# Refining a minibinder against a periplasmic heavy metal sensor

The starting design was a 68-residue minibinder with two helices, and how it sat on its target could not be modelled with confidence. That target was a periplasmic heavy metal sensor from Acidithiobacillaceae, or possibly one domain of it. All structures and binding effects here were computed, not measured, and may be mistaken.

Target sequence: MRKTLFSLFTLSALALAPMASMAADMPPPDHAPMQRPMHGGPRAEWMKNAPVPMLMPIVWRHAIELKLTPQQESQLETWRKDQKAQWETKRQTMESHNHALQTALLRGETGSALKPLEDAVLADHQAMLQRGIAQVDFVHKLLNAEQWQKVTAIYAKMEKGPKWGGWHKP

Starting design: MRRRRMSPEEFDKKMDEIFELYEELLKLFKESSPGMSPEEKAMALAFIYHVIRYKLWPLFFFLTDDDD

A model of the two together, with the target as the first chain:
Amino acid sequence: MRKTLFSLFTLSALALAPMASMAADMPPPDHAPMQRPMHGGPRAEWMKNAPVPMLMPIVWRHAIELKLTPQQESQLETWRKDQKAQWETKRQTMESHNHALQTALLRGETGSALKPLEDAVLADHQAMLQRGIAQVDFVHKLLNAEQWQKVTAIYAKMEKGPKWGGWHKP
Amino acid sequence: MRRRRMSPEEFDKKMDEIFELYEELLKLFKESSPGMSPEEKAMALAFIYHVIRYKLWPLFFFLTDDDD
């Protein structure tokens, strides 16, 4: 049996608009040998290519440096608990949609019978993108201008960093 | 009231595991991609990105595992 990338080829029904946008933001893999050893590890490379920055870990890890107020910390904890409470059901639903499309394809189904299954998988990917954008919006509204500037500066530094550990370091 | 949190070391270890997976998926893509059309390459790369984002989501939004 072929490795994980075989599964990637069987998901041919992904909506092109969100995927094309994400693909346009990702550089193609380079076959050339490891060039410019100044590149960071895989985290930094992923951060450079991610269309939506994940800021929440920075806010949480640097809460003392950011001088978050008790009110801000309470809002952050409420947000986190809401996300955690929703995640397991959302995860199970997404896995069910993936499996249903896979099962239909392995049975030889084609054409219009696949369309609803394709649409469900694509809607899941769009929803994940939208949740990431909402996370950025939540952080932006939670923080004052000085705190926000610190978070974006930390993100930019981690994007250029060579190693792990930046999520909890200044 | 104290909050339960994943230690910085535990968080970094989980992050390292996910980005090691990303690196492995990119290597497999490079091995498989010479036979792909440009559209297939773009779709495979977008899928790899979504797999990693899917695995990062709980770590980026749930910095502790001890609620409930």
């Amino acid at each position: 049996m072929r490795k994980t990338l075989f599964s990637l080829f069987t998901l041919s029904a992904l909506a092109l608009a969100p995927m094309a946008s994400m693909a346009a933001d990702m550089p193609p893999p380079d076959h050339a040998p490891m060039q410019r050893p100044m590149h960071g590890g895989p985290r930094a490379e992923w951060m450079k290519n991610a269309p939506v920055p994940m800021l929440m870990p920075i806010v949480w890890r640097h809460a003392i440096e950011l001088k978050l107020t008790p009110q801000q910390e309470s809002q952050l904890e409420t947000w986190r608990k809401d996300q955690k409470a929703q995640w397991e059901t959302k995860r199970q639903t997404m896995e069910s949609h993936n499996h249903a499309l896979q099962t239909a394809l392995l049975r030889g189904e084609t054409g219009s019978a696949l369309k609803p299954l394709e649409d469900a998988v694509l809607a899941d990917h769009q929803a994940m993108l939208q949740r990431g954008i909402a996370q950025v919006d939540f952080v932006h509204k939670l923080l004052n201008a000085e705190q926000w500037q610190k978070v974006t500066a930390i993100y930019a530094k981690m994007e250029k960093g060579p190693k792990w550990g930046g999520w909890h370091k200044p | 009231m104290r909050r339960r949190r994943m230690s910085p070391e535990e968080f970094d270890k989980k992050m390292d595991e996910i980005f090691e997976l990303y690196e492995e998926l990119l290597k497999l893509f490079k091995e498989s991609s010479p036979g792909m059309s440009p559209e297939e390459k773009a779709m495979a790369l977008a899928f790899i990105y979504h797999v990693i984002r899917y695995k990062l989501w709980p770590l980026f939004f749930f910095l502790t595992d001890d609620d409930d």

Each trial mutated the binder and was compared with the parent sequence, the best design up to that point.

## Trial 1: F29M, Y54H and W57F

Together, F29M in helix 1 and Y54H and W57F in helix 2 were predicted to weaken binding. Each made an aromatic side chain smaller, but neither design had a reliable pose, so no contact could explain the loss.

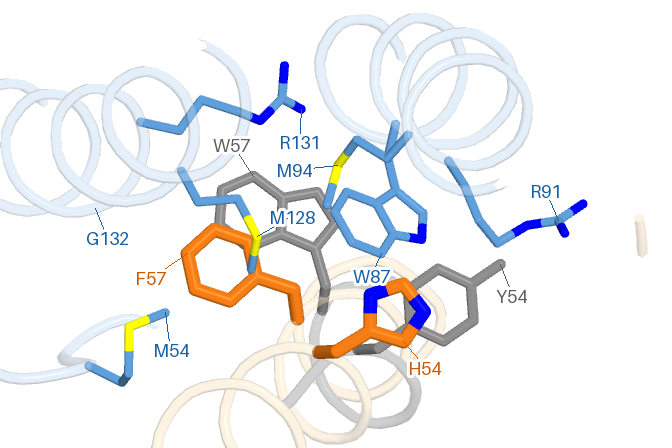
W57F and Y54H with target Met54, Trp87 and Met128; in close-ups, old side chains are gray, new ones orange and target residues blue. Here and below, any dashes link polar atoms that lie close in one sampled model; the text counts only contacts that most of the models share.

## Trial 2: D16F, F19Y and F47Y

With D16F, F19Y and F47Y, computed binding went down. Helix 1 lost a charge and each helix gained a hydroxyl group. The pose remained uncertain, leaving the cause unknown.

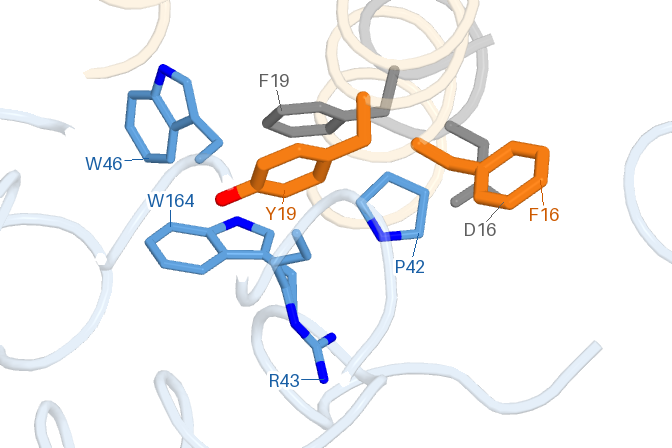
F19Y and D16F with target Pro42, Arg43, Trp46 and Trp164.

## Trial 3: L26M, H50D and F60W

The variant carrying L26M, H50D and F60W was expected to be a stronger binder, and it became the parent sequence. A credible pose now appeared. On helix 2, the binder's Trp60 rested against target Met54 and Pro57, and its Asp50 grazed target His125. Met26, on helix 1, found no consistent partner. Tryptophan's broad ring plausibly helped anchor the binder, though no mutation was tested alone.

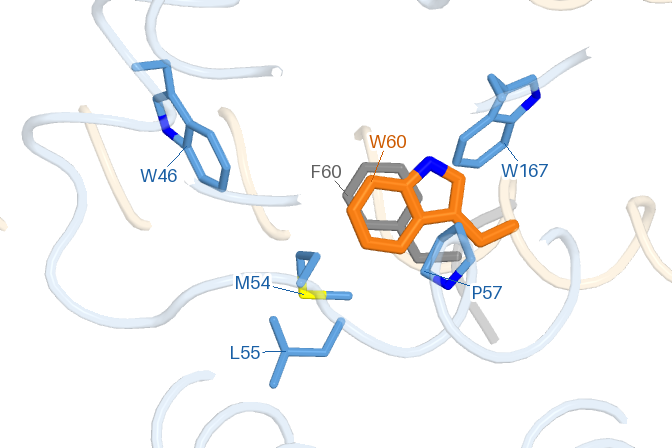
F60W with target Trp46, Met54 and Pro57.

## Trial 4: Y22W, E39I and D66P

Combining Y22W, E39I and D66P was predicted to be damaging, and the pose became uncertain again. In helix 1, Tyr22 had lain against target Pro42, Glu45 and Trp46, while the other two positions had no stable contacts. A larger ring may have fitted that site poorly.

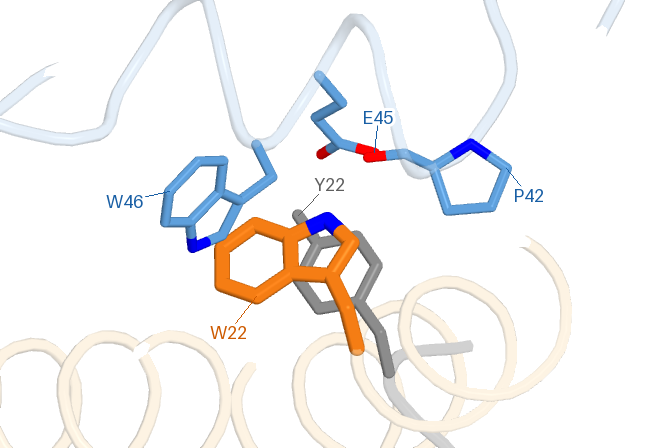
Y22W with target Pro42, Glu45 and Trp46.

## Trial 5: R53Q and T64F

R53Q and T64F left computed binding about level. In helix 2, Gln53 lost arginine's packing against target Val52 and Leu129 but kept Met54 and a hydrogen bond to the Met128 backbone. In the tail, Phe64 bonded to target Arg80 through its backbone, replacing threonine's hydrogen bond. Position 53 apparently did not need a positive charge.

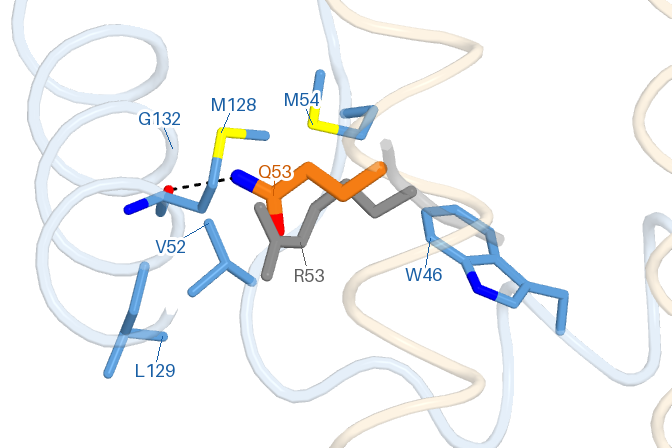
R53Q with target Val52, Met54, Met128 and Leu129.

## Trial 6: S37V and Y54V

The pair S37V and Y54V was predicted to be tolerated. Loop position 37 had no lasting contact either way. Tyr54 had covered target Trp87, Met94 and Met128, whereas valine reached only Met128. The binder shifted and its Phe47 met target Leu8, perhaps offsetting the loss.

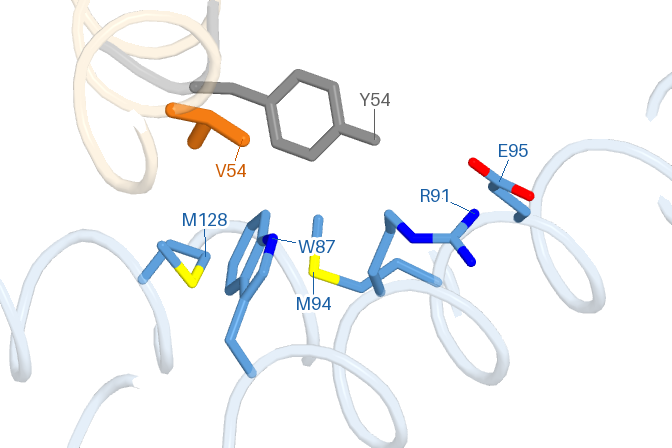
Y54V with target Trp87, Met94 and Met128.

## Trial 7: M36N and E40F

M36N with E40F was expected to reduce affinity sharply. Loop residue Met36 had made no regular contact, and Glu40, early in helix 2, had leaned on target Phe6. The variant could not be placed reliably, and these sparse contacts did not explain so large a drop.

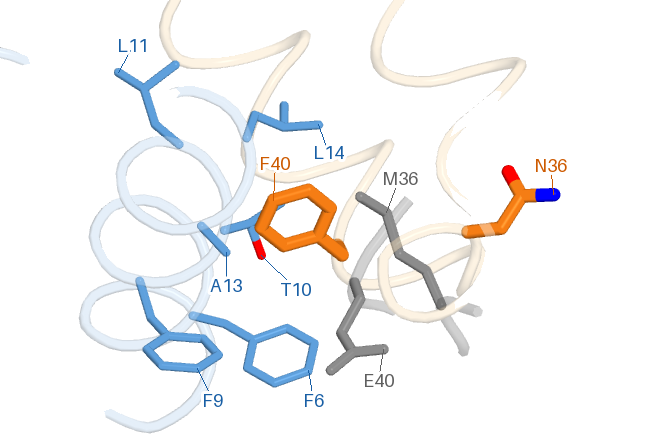
E40F and M36N with target Phe6 and Phe9, the variant overlaid on the earlier pose.

## Trial 8: R3K, M15Q and F61L

Computed binding hardly moved with R3K, M15Q and F61L. Position 3 stayed unengaged, and Gln15 only brushed target Arg43. Late in helix 2, Phe61 had packed against target Gln83, Lys84 and Trp87; leucine instead met Met54, Met56 and Trp79 in a shifted pose. The binder's Phe62 took over the backbone hydrogen bond to target Arg80, suggesting an exchange of comparable contacts.

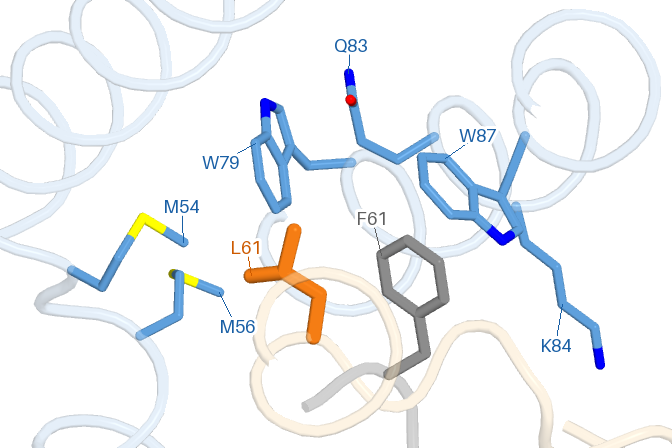
F61L with target Met54, Met56, Trp79, Gln83, Lys84 and Trp87.

## Trial 9: L63T and T64M

The tail mutations L63T and T64M were predicted to strengthen binding, and both were carried forward. Thr63 kept leucine's packing against target Trp60 and added a hydrogen bond to it, something leucine's side chain cannot offer. Met64 gave up threonine's bond to target Arg80. Meanwhile the binder's own Trp60 moved from target Met54 and Pro57 to Trp79 and Arg80. Either the new bond or this reseating could have supplied the gain.

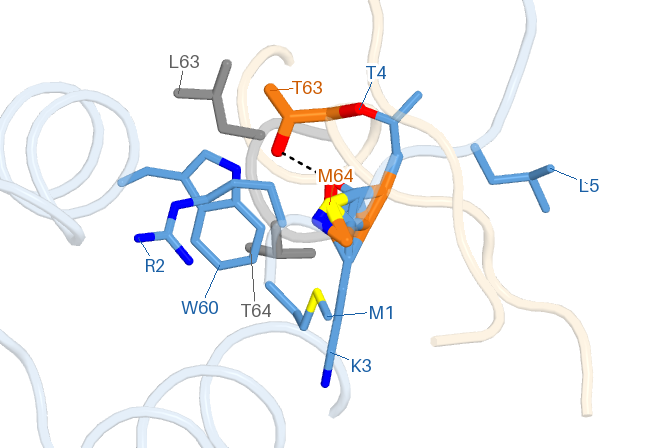
T64M and L63T with target Trp60 and residues Met1 to Leu5, the old binder overlaid on the new pose.

## Trial 10: R5K and E23Y

Neither a gain nor a loss in affinity was expected from R5K and E23Y. Position 5 had no persistent contact. In helix 1, Tyr23 kept glutamate's packing against target Pro42 and also reached Met34, but touching more of this loop brought no evident benefit.

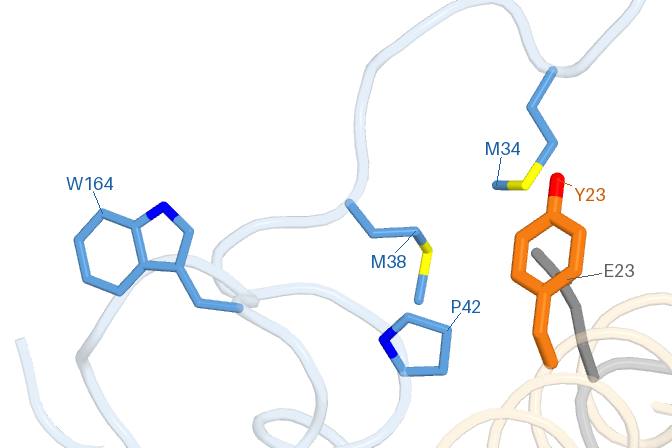
E23Y with target Met34, Met38 and Pro42.

## Trial 11: E20Q, Y49I and R53F

E20Q, Y49I and R53F were predicted to be tolerated as a set. Gln20 lost glutamate's contact with target Trp164. In helix 2, Ile49 kept target Asn49 and Ala50 but traded Pro51 for Trp46. Phe53 left target Val52, kept Met54 and added Trp46, Met128 and Gly132. Since arginine, glutamine and phenylalanine all met Met54, covering that nonpolar surface may have mattered more than charge.

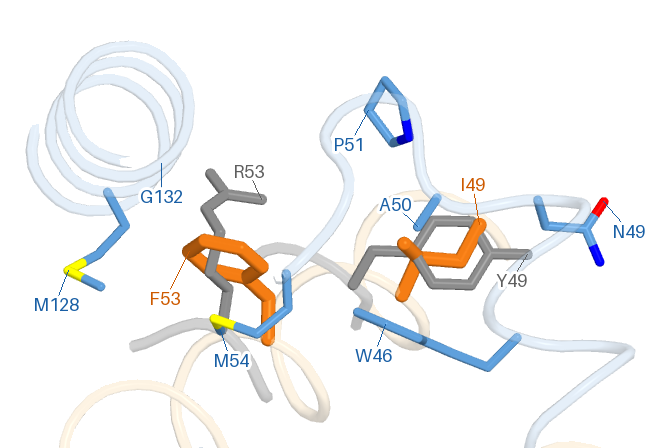
R53F and Y49I with target Trp46, Asn49, Ala50, Met54 and Met128.

## Trial 12: D12W and F19H

Computed binding fell steeply with D12W and F19H, both in helix 1, and no dependable pose remained. Asp12 had touched target Gly166 and hydrogen-bonded to His168, while Phe19 had nestled against target Pro42, Arg43 and Trp46. Replacing a small acid with a bulky ring, or a nonpolar ring with a polar one, could each have unseated the helix.

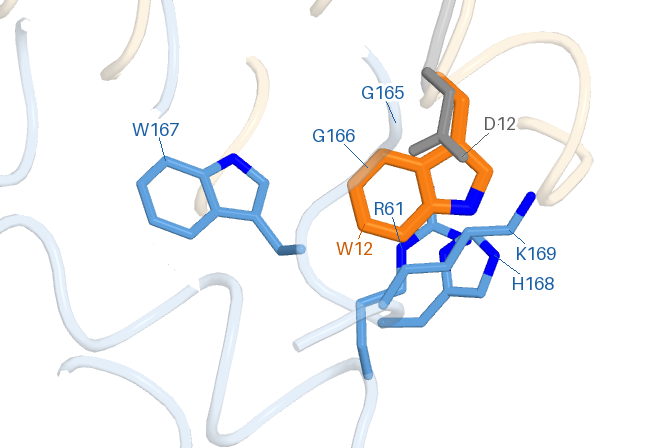
D12W with target Arg61, Gly166 and His168, the variant overlaid on the earlier pose.

## Trial 13: D12R and D65A

The design with D12R and D65A was expected to be a weaker binder. Arg12 lost aspartate's hydrogen bond to target His168 and merely skimmed Trp167, while tail position 65 only grazed target Arg80 in both designs. The binder's Thr63 also lost its bond to target Trp60. Alongside the previous trial, this suggested that a small acid suited position 12.

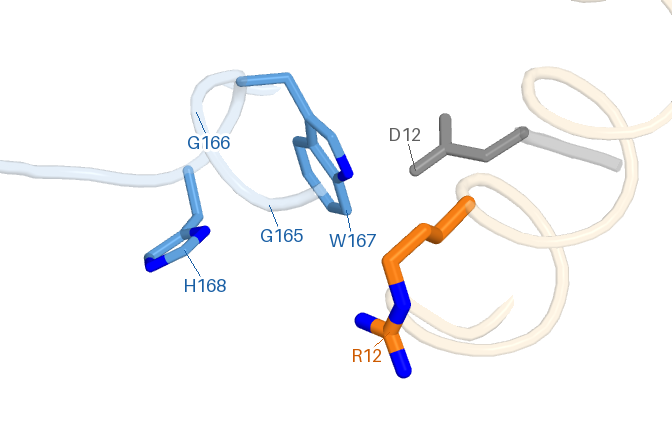
D12R with target Gly166, Trp167 and His168.

## Trial 14: K14S, E20I and I52K

K14S, E20I and I52K were predicted to be severely damaging, and the pose was no longer trustworthy. Lys14 had been unengaged, and Glu20's contact with target Trp164 had seemed dispensable in trial 11. Suspicion therefore fell on helix 2, where Ile52 had packed against target Trp46. A charged lysine probably suited that nonpolar contact poorly.

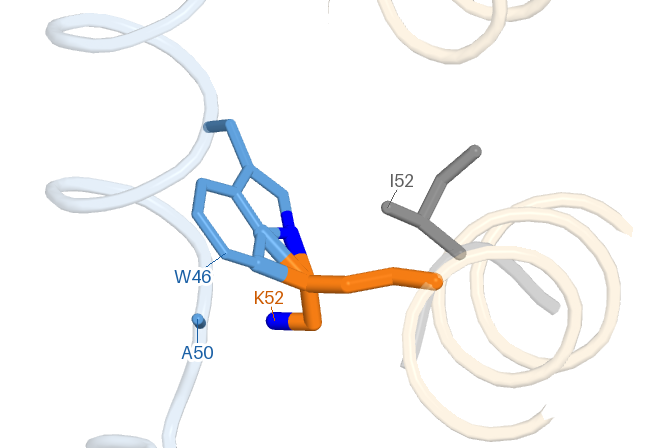
I52K with target Trp46 and Ala50.

## Trial 15: D50E, F61L and F62N

Three helix 2 mutations, D50E, F61L and F62N, were expected to enhance affinity and entered the parent sequence. Asp50 had rested on target Met128; glutamate, one carbon longer, hydrogen-bonded to His125. Asn62 replaced phenylalanine's packing against target Lys84 with a hydrogen bond. Leu61 this time preserved phenylalanine's contacts, so the two new polar bonds were the likelier source of the gain.

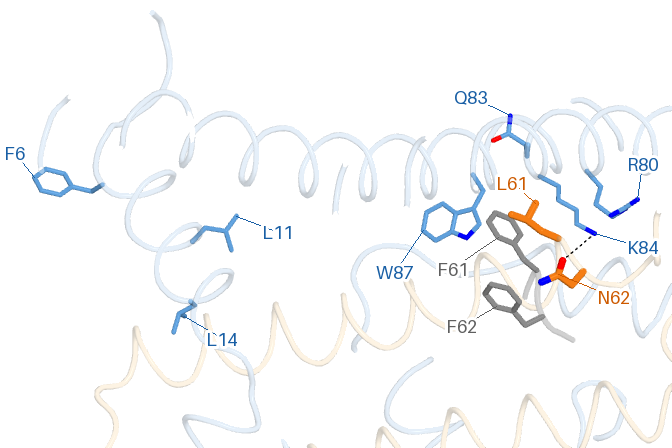
F61L and F62N with target Arg80, Gln83, Lys84 and Trp87.

## Trial 16: F19M and L45Y

F19M and L45Y were predicted to weaken binding. The binder's Met19 still met target Pro42, Arg43 and Trp46 but lost phenylalanine's contact with Trp167. Tyr45 reached target Met19 and Met22, where leucine had no steady partner, and the binder's Phe11 slipped off target Arg61. Tyrosine, histidine and methionine at position 19 had all appeared in losing variants, hinting that phenylalanine's flat, nonpolar ring fitted best.

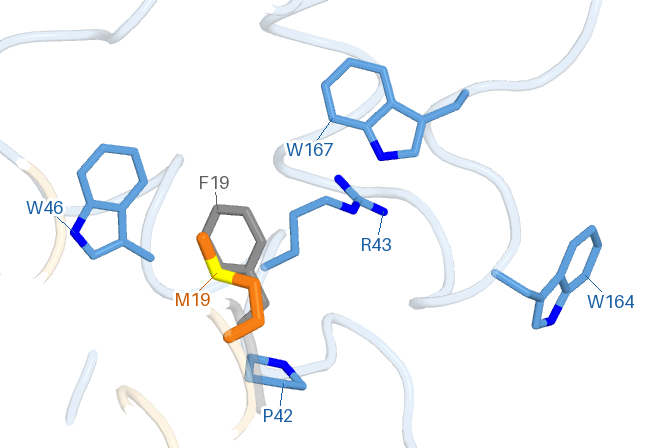
F19M with target Pro42, Arg43, Trp46 and Trp167.

## Trial 17: Y49P, L61R and D66N

With Y49P, L61R and D66N, computed binding dropped heavily, and the variant had no convincing placement. Tyr49 had lined target Asn49, Ala50 and Pro51, and proline may have distorted helix 2. Arg61 put a positive charge where leucine had sat beside target Arg80 and Lys84. Asn66 removed the acid that had formed salt bridges with both, albeit near target Glu77. Any of the three could have contributed.

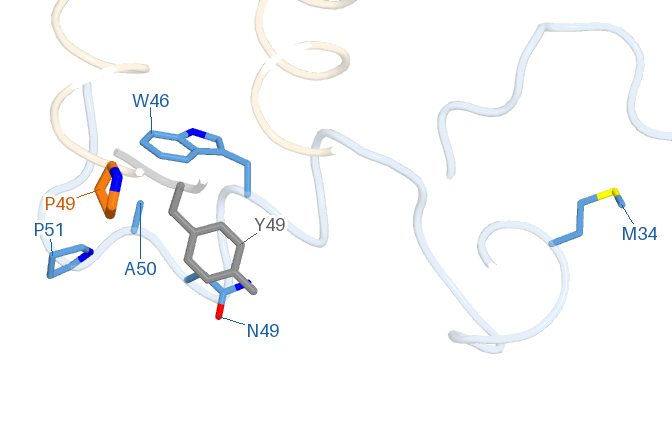
Y49P with target Trp46, Asn49, Ala50 and Pro51.

## Trial 18: K30D and P58E

K30D and P58E were predicted to strengthen binding greatly, and both were kept. In helix 1, Lys30 had touched target Pro29, whereas aspartate formed a salt bridge with Arg36. In helix 2, Glu58 kept proline's packing against target Trp87, hydrogen-bonded to it and formed a salt bridge with Arg91. The binder's Tyr54 and Trp57 also regained target Met128 and Trp79, respectively. Pairing acids with arginines probably helped, as may removing a proline from the helix.

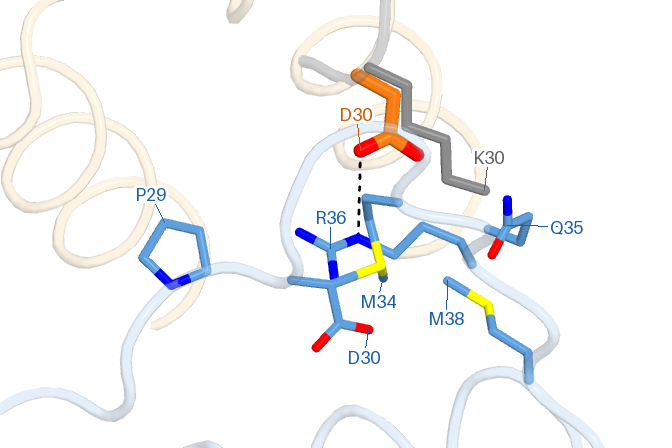
K30D with target Pro29, Met34 and Arg36.

## Trial 19: E23D, D30Y and Y54F

Computed binding was essentially unchanged by E23D, D30Y and Y54F. Tyr30 packed along target Met34, Gln35 and Arg36 without aspartate's salt bridge, but Asp23 now paired with Arg36, possibly compensating. Phe54 kept target Trp87 and Met128 while trading Arg91 for Met94, so tyrosine's hydroxyl appeared dispensable.

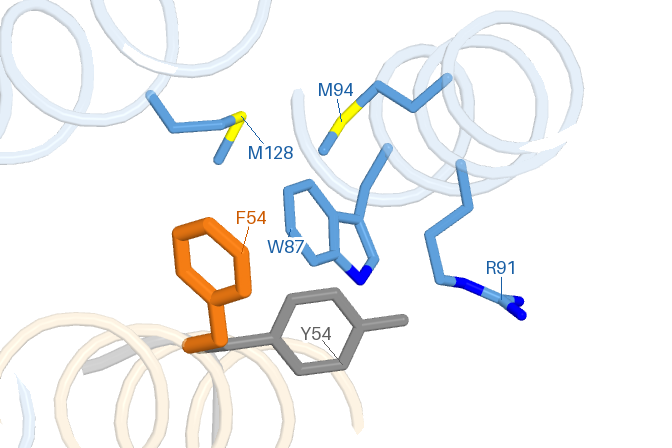
Y54F with target Trp87, Arg91, Met94 and Met128.

## The final design and what the target wants

The best design came from trial 18 and was expected to be a far stronger binder than the start, with a confidently modelled interface. It carried L26M, K30D, H50E, P58E, F60W, L61 from F61L, F62N, L63T and T64M.

Final design: MRRRRMSPEEFDKKMDEIFELYEELMKLFDESSPGMSPEEKAMALAFIYEVIRYKLWELWLNTMDDDD

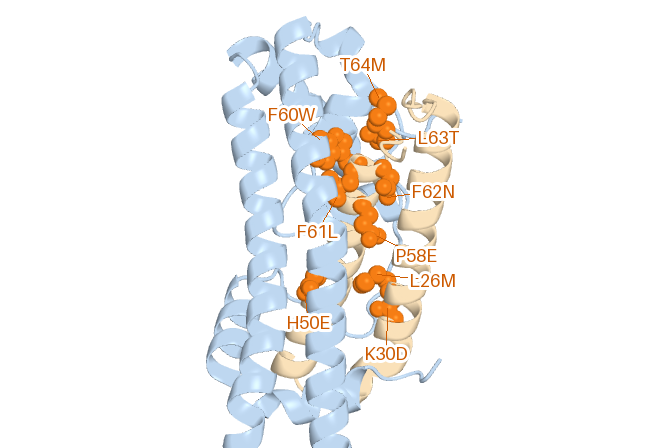
The final complex, with the target pale blue, the binder pale orange and side chains that differ from the start as orange spheres.

The predictions favored a nonpolar, largely aromatic core. The binder's Phe19, Tyr22, Ile52 and Leu56 gathered around target Trp46. Its Trp57 and Trp60 both met target Trp79, and its Leu61 lay against target Gln83, Lys84 and Trp87, where phenylalanine also fitted.

Around that core, the predictions favored acids facing the target's basic residues: binder Asp12 with target Arg61, Asp30 with Arg36, Glu58 with Arg91, and Asp66 with Arg80 and Lys84. Hydrogen-bonding side chains suited binder positions 50 and 62, opposite target His125 and Lys84. Binder positions 23, 53 and 54 accepted varied side chains.

The changes to avoid, by prediction, were bulk or positive charge at binder position 12, replacement of Phe19, a larger ring at 22, positive charge at 52 or 61, and proline at 49. Because mutations always came in groups, these preferences remained inferences.